The target is a DUF2507 domain-containing protein from Bacillales.

Target sequence: MKVTDQLSALLPTASIAYAERMNMPYLGYHLLRETLTQTLLGESESPILYWVGKNMGRKIPIQSANGIILPFIRLGLGQLDLLKESEQHLHYSLSHTIYPYMSQERLSRTLSLECGVIAGAIEEWQGKETLVQMELGQKGSVQIHVSF

Starting minibinder: HKLTIKEKIFRITIYILSKNATEEEKELYKLAIGFEISNLEEEQAVHFLVAFHKNMKEYADEIQALINADKELAKEYNKVTS

In silico complex, binder last:
Amino acid sequence: MKVTDQLSALLPTASIAYAERMNMPYLGYHLLRETLTQTLLGESESPILYWVGKNMGRKIPIQSANGIILPFIRLGLGQLDLLKESEQHLHYSLSHTIYPYMSQERLSRTLSLECGVIAGAIEEWQGKETLVQMELGQKGSVQIHVSF
Amino acid sequence: HKLTIKEKIFRITIYILSKNATEEEKELYKLAIGFEISNLEEEQAVHFLVAFHKNMKEYADEIQALINADKELAKEYNKVTS
């Protein structure tokens, strides 16, 4: 039985196959994602990235709290680990090799995209309004708290 | 064929960004900005344009002129900035 690709509503299937075989220098990713967005959006960066992420996440069907982990890896958004799941809360750890080299200010602003993606996917899955909050720690540690 | 508000915002954004860009950079900008705008609702995309206009100070007058040249876009822009 074929399983529909989780990303097919977000990206055309041909685009997924093509993009997953490509290599992009990490400096290019960093330029586009961080520097360009900051330059374009300034103090509106966080709320706009959250909207973008939330609309993306609504297009990534999941059936469990763990269901977002593989999409995160595939999209290059980092490694999520589900640390705790309860009736109204989820707690993830988010890691990425670049995070230790970023300031906490930059992480807090740019990771609004990731928070949005989680919020959108969880909201679509649970059918409830979802709040996602980020907690930054030492060495680029990122904790994600989801309330719904 | 009539362009949507989001397509107009995309075109303005790429036009401004491309002024000092290589062909390779232009293609990267189209991918990144196209993806972002495609994942915004129409009203949210107008907020994107407002933020872009505010932050691209060197090009602010030109961006304003491009907005004003399109009656439908100017109407939506003024709703957000008023």

The structures and binding effects described here may be plausible, but all are computed rather than measured.

## Step 1: Leu17→Tyr

Leu17→Tyr, in the binder's first helix, is predicted to improve binding. The leucine rests against only Leu40 of the target, whereas the tyrosine also reaches Leu36 and Thr39, so the ring probably helps by covering more of this largely nonpolar patch. Elsewhere, binder Glu36 gains a hydrogen bond to target Thr37, and binder Asn55 gains one to the backbone of target Leu40. Binder Phe35 loses touch with target Leu10 and Leu11, and binder Asn39 with target Lys59. The Tyr17 design becomes the baseline.

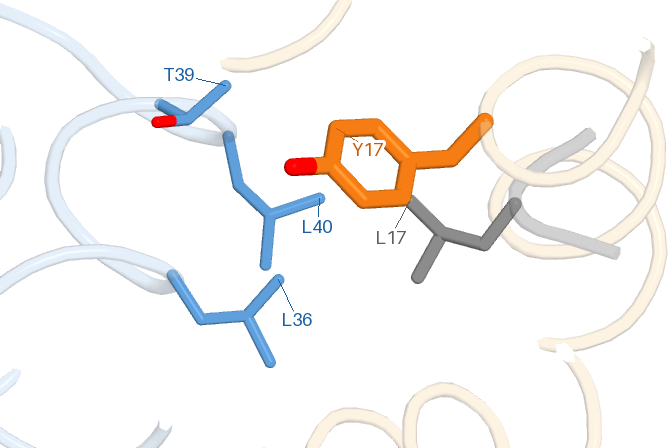
Leu17→Tyr beside target Leu36, Thr39 and Leu40, with the old side chain gray, the new one orange and the target's residues blue. These views use one predicted model apiece and draw its polar contacts as dashes; the text counts only contacts that most of the models share.

## Step 2: Glu36→Trp

With Glu36→Trp in the binder's second helix, computed binding is essentially unchanged. The glutamate lies against target Thr37 and hydrogen-bonds to it. Tryptophan gives up that bond but spreads over target Leu36, Thr37, Leu40 and Val52. Meanwhile, binder Asn39 loses contact with target Val52, and binder Lys54 forms a salt bridge with target Glu43. The gains and losses may simply cancel, and the mutation is not kept.

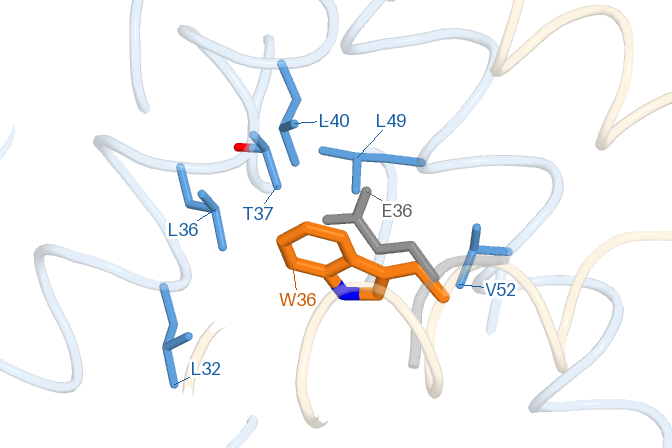
Glu36→Trp with target Leu32, Leu36, Thr37, Leu40, Leu49 and Val52.

## Step 3: Tyr29→Ile

Tyr29→Ile, also in the second helix, brings a large predicted loss. The tyrosine leans on target Leu36, but isoleucine makes no lasting contact with the target. Binder Glu36 also stops packing against target Thr37, and binder Ala51 against target Leu41. Being hydrophobic is apparently not enough here, and the shorter, branched side chain probably lacks the ring's reach. Tyr29 stays.

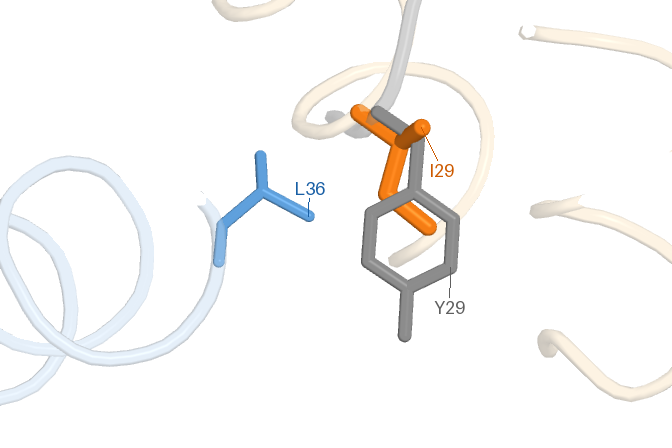
Tyr29→Ile next to target Leu36.

## Step 4: Ala51→Ser

Computed binding goes down sharply with Ala51→Ser in the binder's third helix. The alanine's methyl group sits against target Leu41. With serine the binder adopts a different pose, in which this residue only grazes target Ser95. A hydroxyl may be hard to accommodate in a close, nonpolar spot, although the change of pose makes any local explanation tentative. The baseline keeps its alanine.

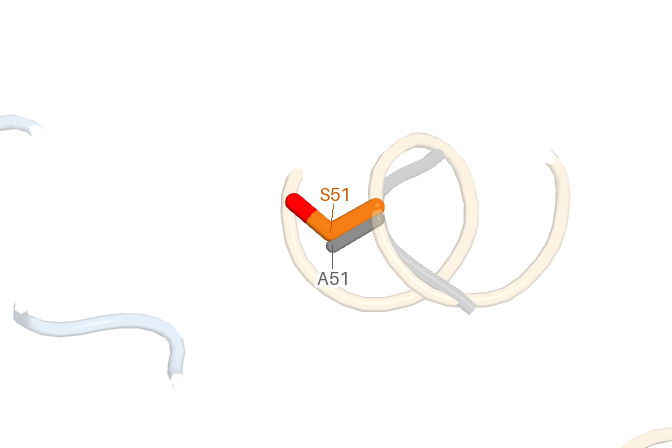
Ala51→Ser with the old binder laid onto the new pose, where no target residue is near enough to be drawn.

## Step 5: Phe35→Asp

Phe35→Asp, in the second helix, is expected to reduce affinity greatly. The phenylalanine lies against target Met56, a natural partner for an aromatic ring. The aspartate variant cannot be placed on the target with confidence, so there are no new contacts to read. A short, charged side chain would probably both lose the packing and be costly to bury. The mutation is dropped.

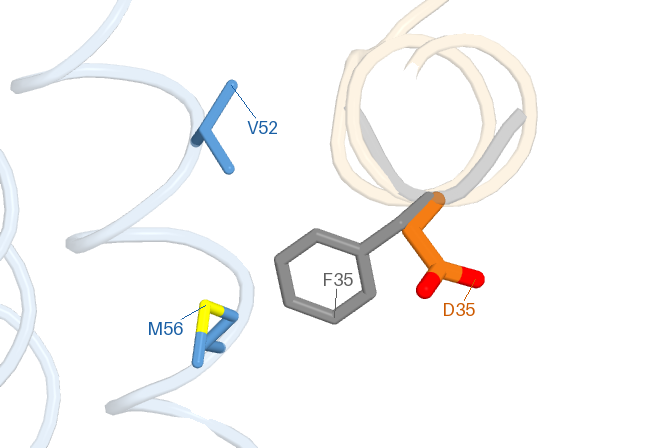
Phe35→Asp near target Val52 and Met56, with the variant laid onto the baseline's pose.

## Step 6: Asn55→Arg

The Asn55→Arg variant, altered in the binder's third helix, is far inferior by the score. The asparagine hydrogen-bonds to the backbone of target Thr39 and Leu40 and nestles against Leu40 and Leu41. Arginine keeps the bond to Thr39 and lies along Thr39 and Leu40, but loses the bond to Leu40 and the contact with Leu41. Binder Tyr17 also comes away from target Thr39. A compact amide seems to fit this end of the target helix better than a long, charged side chain, and Asn55 is retained.

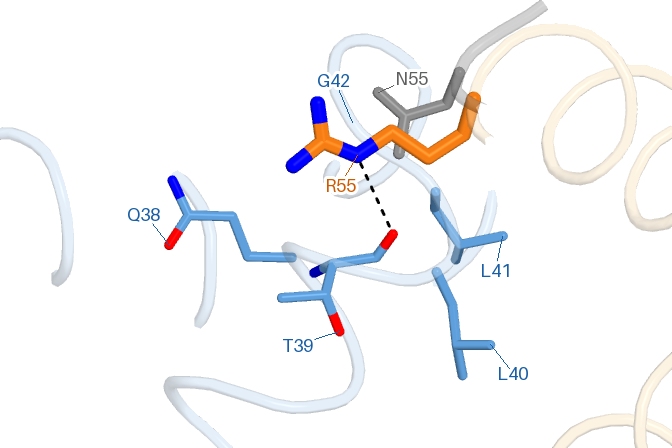
Asn55→Arg alongside the target segment from Gln38 to Gly42.

## Step 7: Asn55→His

Asn55→His is predicted to impair binding severely. No reliable pose emerges to compare with the asparagine's hold on the backbone of target Thr39 and Leu40. Histidine can donate a hydrogen bond, but its ring is bulkier and presents the donor differently, which suggests that geometry matters here as well as polarity. The baseline is unchanged.

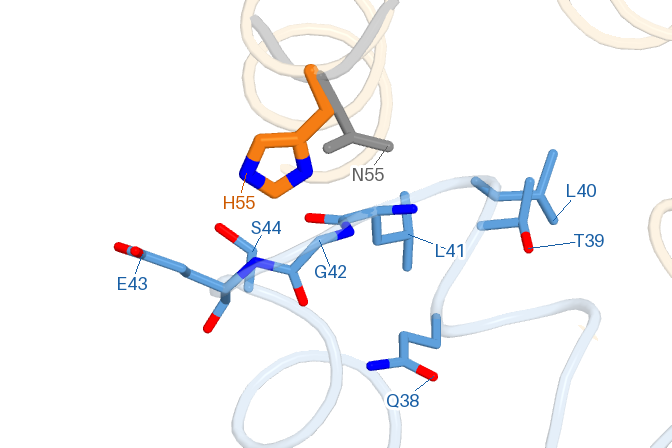
Asn55→His laid onto the baseline's pose, beside target residues Gln38 to Ser44.

## Step 8: Gln44→Met

A large predicted loss follows Gln44→Met in the binder's third helix. The glutamine both rests on target Trp51 and hydrogen-bonds to target Asn55. Methionine is similar in length and could in principle lie on the tryptophan, but it has no amide to make that bond. The variant's placement is uncertain, so blaming the missing bond remains an inference. Gln44 stays.

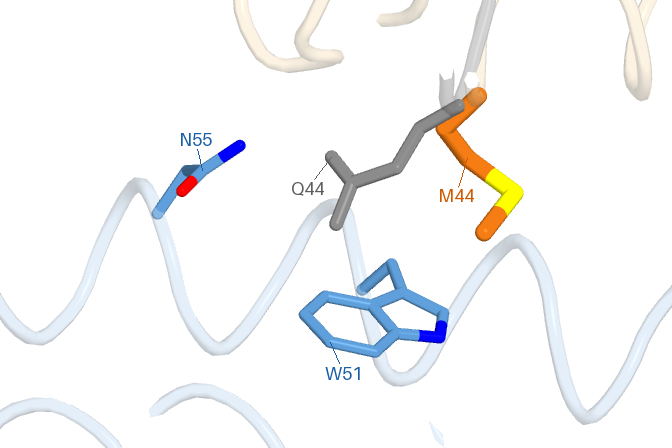
Gln44→Met with target Trp51 and Asn55.

## Step 9: Asn55→Phe

With Asn55→Phe in the binder, computed binding drops steeply. The model finds no convincing way to dock the variant. A phenyl ring might look suited to target Leu40 and Leu41, but it cannot hydrogen-bond to the backbone there, and it needs much more room than asparagine. Either could contribute, and the mutation is set aside.

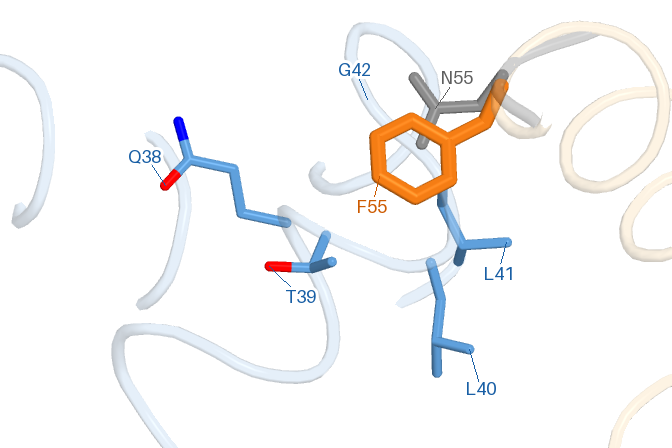
Asn55→Phe laid onto the baseline's pose, near target residues Gln38 to Gly42.

## Step 10: Ala51→Pro

Ala51→Pro is expected to reduce affinity by a wide margin. The alanine's contact with target Leu41 gives way to a complex with no dependable pose. Proline lacks the backbone NH that a helix needs, so it may distort the binder's third helix, which also carries Gln44, Phe48 and Asn55. Like serine, it may also fit poorly in the space a methyl group occupies. Alanine remains.

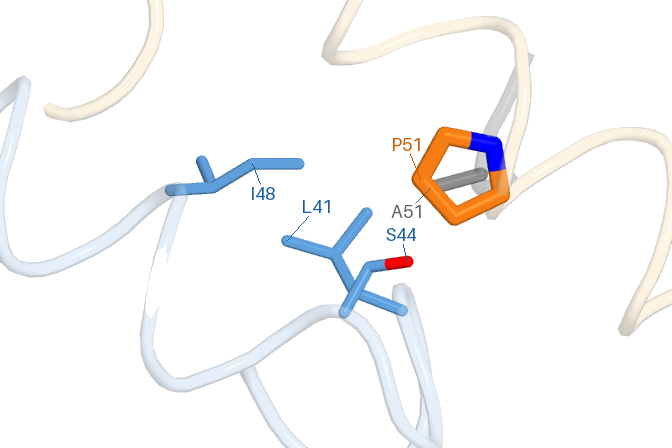
Ala51→Pro laid onto the baseline's pose, with target Leu41, Ser44 and Ile48.

## Step 11: Phe48→Tyr

Phe48→Tyr, in the third helix, makes no appreciable difference to predicted binding. Both rings sit against target Leu41 and Ile48, and the added hydroxyl finds no hydrogen-bonding partner on the target. Binder Asn55 loses its bond to the backbone of target Leu40, with no evident net cost. The shared ring probably does the work at this position, and the baseline keeps phenylalanine.

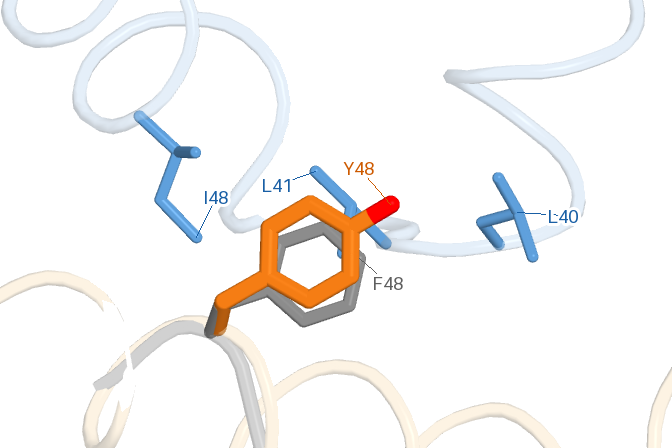
Phe48→Tyr among target Leu40, Leu41 and Ile48.

## Step 12: Glu36→Leu

Computed binding goes up with Glu36→Leu in the binder's second helix. The glutamate's hydrogen bond and packing with target Thr37 are exchanged for a nonpolar contact with target Val52. Binder Asn55 also shifts, leaving target Leu40 and touching Gly42. Removing a charge from greasy surroundings may help, but tryptophan does that too and reaches Val52 without a predicted gain. Leucine's more modest size is therefore a plausible part of its advantage. The mutation joins Tyr17 in the baseline.

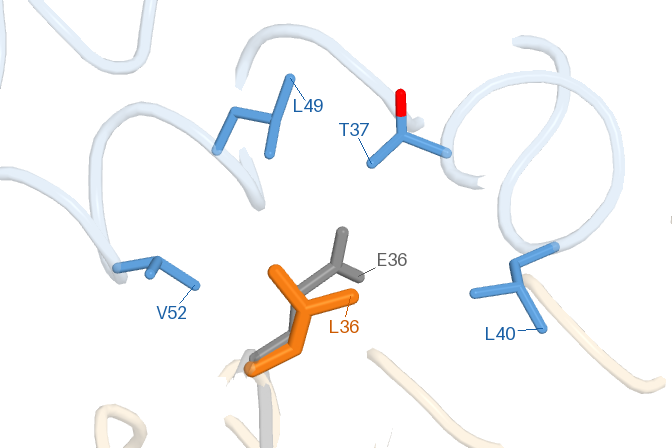
Glu36→Leu with target Thr37, Leu40, Leu49 and Val52.

## Step 13: Gln44→Tyr

Gln44→Tyr leaves the design far inferior by the score. Tyrosine still lies against target Trp51, but the glutamine's hydrogen bond to target Asn55 is gone. Neither this ring nor methionine stands in for the amide, which suggests that covering the tryptophan is insufficient without a well-placed polar partner for the target's asparagine. The glutamine is kept.

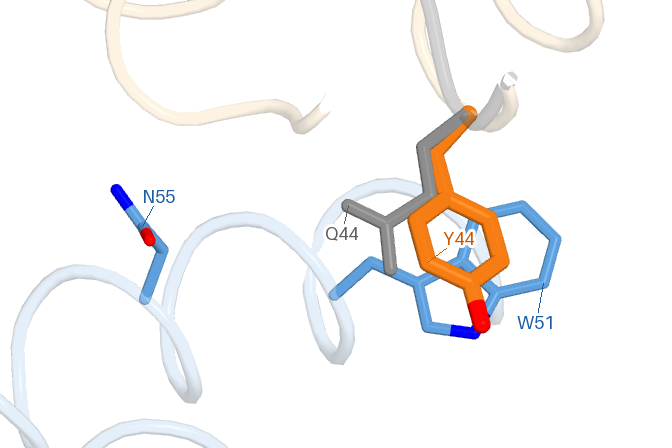
Gln44→Tyr beside target Trp51 and Asn55.

## Step 14: Ala32→Gly

Ala32→Gly, in the second helix, is expected to enhance affinity. Both residues only brush target Leu32 and Leu36, so their own contacts do not explain the result. The differences lie nearby: binder Leu28 gains target Leu31, and binder Phe35 gains target Val52 and Leu113, while binder Asn55 leaves target Gly42. Glycine usually destabilizes a helix, but removing the methyl group may let this one settle more snugly against the target. Gly32 is carried forward with Tyr17 and Leu36.

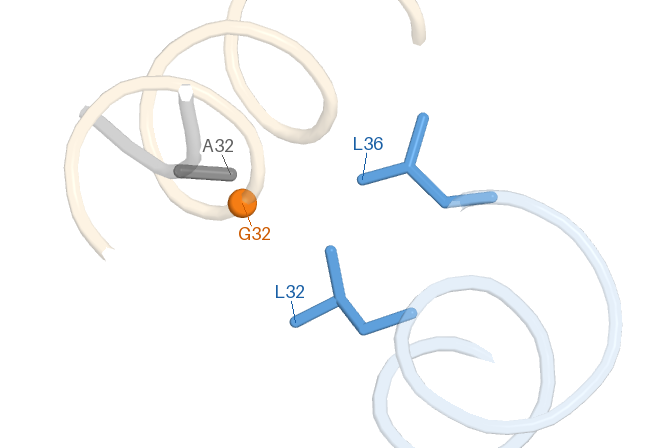
Ala32→Gly opposite target Leu32 and Leu36.

## Step 15: Asn39→Ile

Asn39→Ile, at the end of the binder's second helix, is predicted to impair binding. Isoleucine preserves the asparagine's packing on target Val52 and Met56 and its backbone hydrogen bond to target Asn55, and it adds packing against target Asn55 and Lys59. However, binder Phe35 loses target Val52 and Leu113, and binder Leu36 loses target Thr37. The branched side chain may gain its own contacts at its neighbours' expense. Asn39 stays.

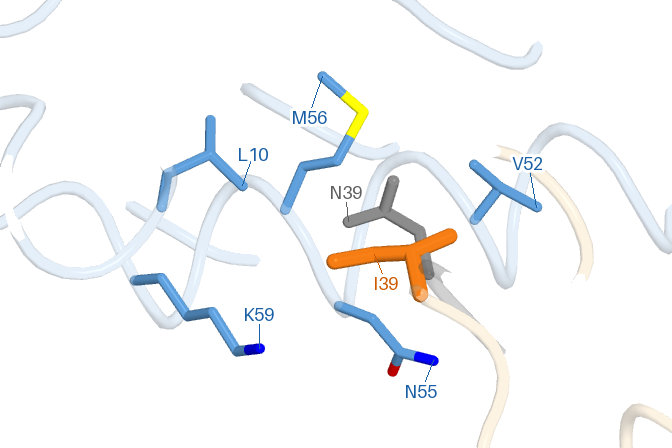
Asn39→Ile with target Leu10, Val52, Asn55, Met56 and Lys59.

## Step 16: Ala51→Leu

Computed binding goes down heavily with Ala51→Leu. In the current baseline, the alanine only lightly touches target Leu40, Leu41, Ser44 and Ile48. That might look like room to fill, yet the leucine variant has no trustworthy pose. Taken with serine and proline, this suggests a tight spot that suits a small, nonpolar, helix-friendly residue. The mutation is discarded.

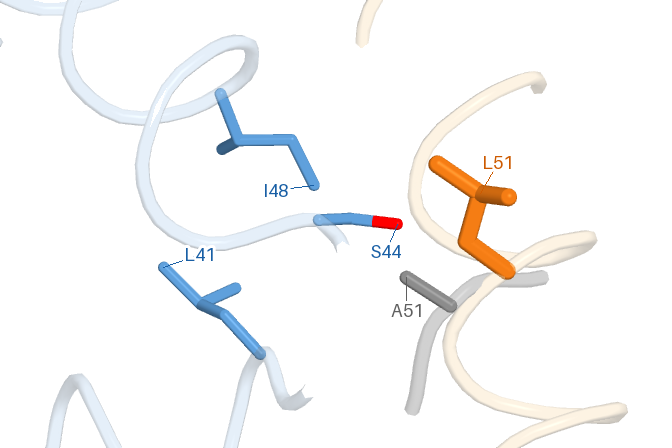
Ala51→Leu near target Leu41, Ser44 and Ile48.

## Step 17: Asn55→Leu

Asn55→Leu in the binder produces a large predicted loss. The asparagine now bonds to the backbone of target Thr39 and rests on Leu41, whereas leucine merely skims the stretch from Thr39 to Gly42. Binder Tyr17 also gives up its contacts with target Leu36 and Thr39, and its new hydrogen bond to the backbone of target Leu40 does not appear to compensate. Leucine is close to asparagine in size, so across these substitutions the position seems to need both compactness and a hydrogen-bond donor. Asn55 is retained.

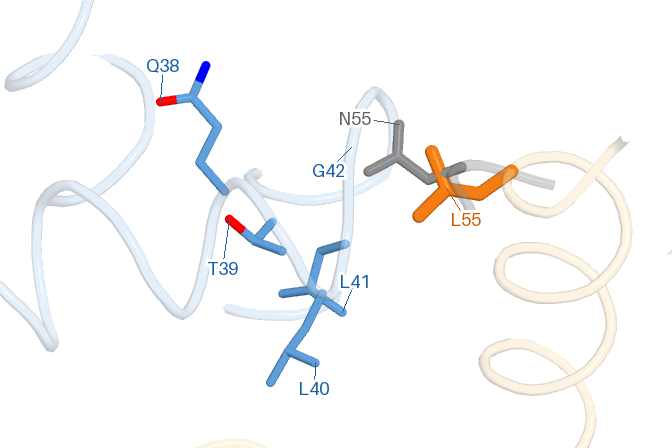
Asn55→Leu alongside target residues Gln38 to Gly42.

## What the target wants

The best design carries Leu17→Tyr, Ala32→Gly and Glu36→Leu. It is far superior to the start by the score, and its interface is predicted with confidence.

Final sequence: HKLTIKEKIFRITIYIYSKNATEEEKELYKLGIGFLISNLEEEQAVHFLVAFHKNMKEYADEIQALINADKELAKEYNKVTS

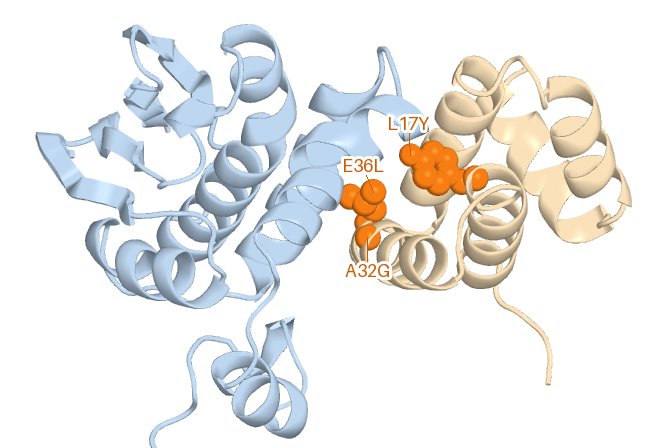
The final complex, with the target pale blue, the binder pale orange and the side chains that differ from the start as orange spheres.

The predictions favor well-fitted nonpolar packing over the target's leucine-rich helical surface. On the binder, that means aromatic rings at position 17, against target Leu36, Thr39 and Leu40; at 29, now against target Leu31; and at 35, against target Val52, Met56 and Leu113. Either phenylalanine or tyrosine suits binder position 48, over target Leu41 and Ile48. At binder position 36, leucine is preferred to glutamate or tryptophan for the surface around target Thr37 and Val52. Binder Leu28, Ile33, Leu40, His47 and Phe52 complete the modelled packing, though none is varied here.

The predictions also favor keeping the binder's amides: Gln44 for target Trp51 and Asn55, and Asn55 for the backbone of target Thr39. Asparagine is likewise preferred to isoleucine at binder position 39. Small residues do best at binder positions 32 and 51, with glycine at the former and alanine at the latter.

The changes to avoid, by these predictions, are swapping those amides for hydrophobic or bulky side chains, exchanging the binder's Tyr29 for a shorter branched residue, putting an acid in place of its Phe35, and giving position 51 a hydroxyl, a proline or extra bulk. Additional contacts at a single residue do not ensure a predicted gain, and seem to help only when the rest of the interface stays well seated.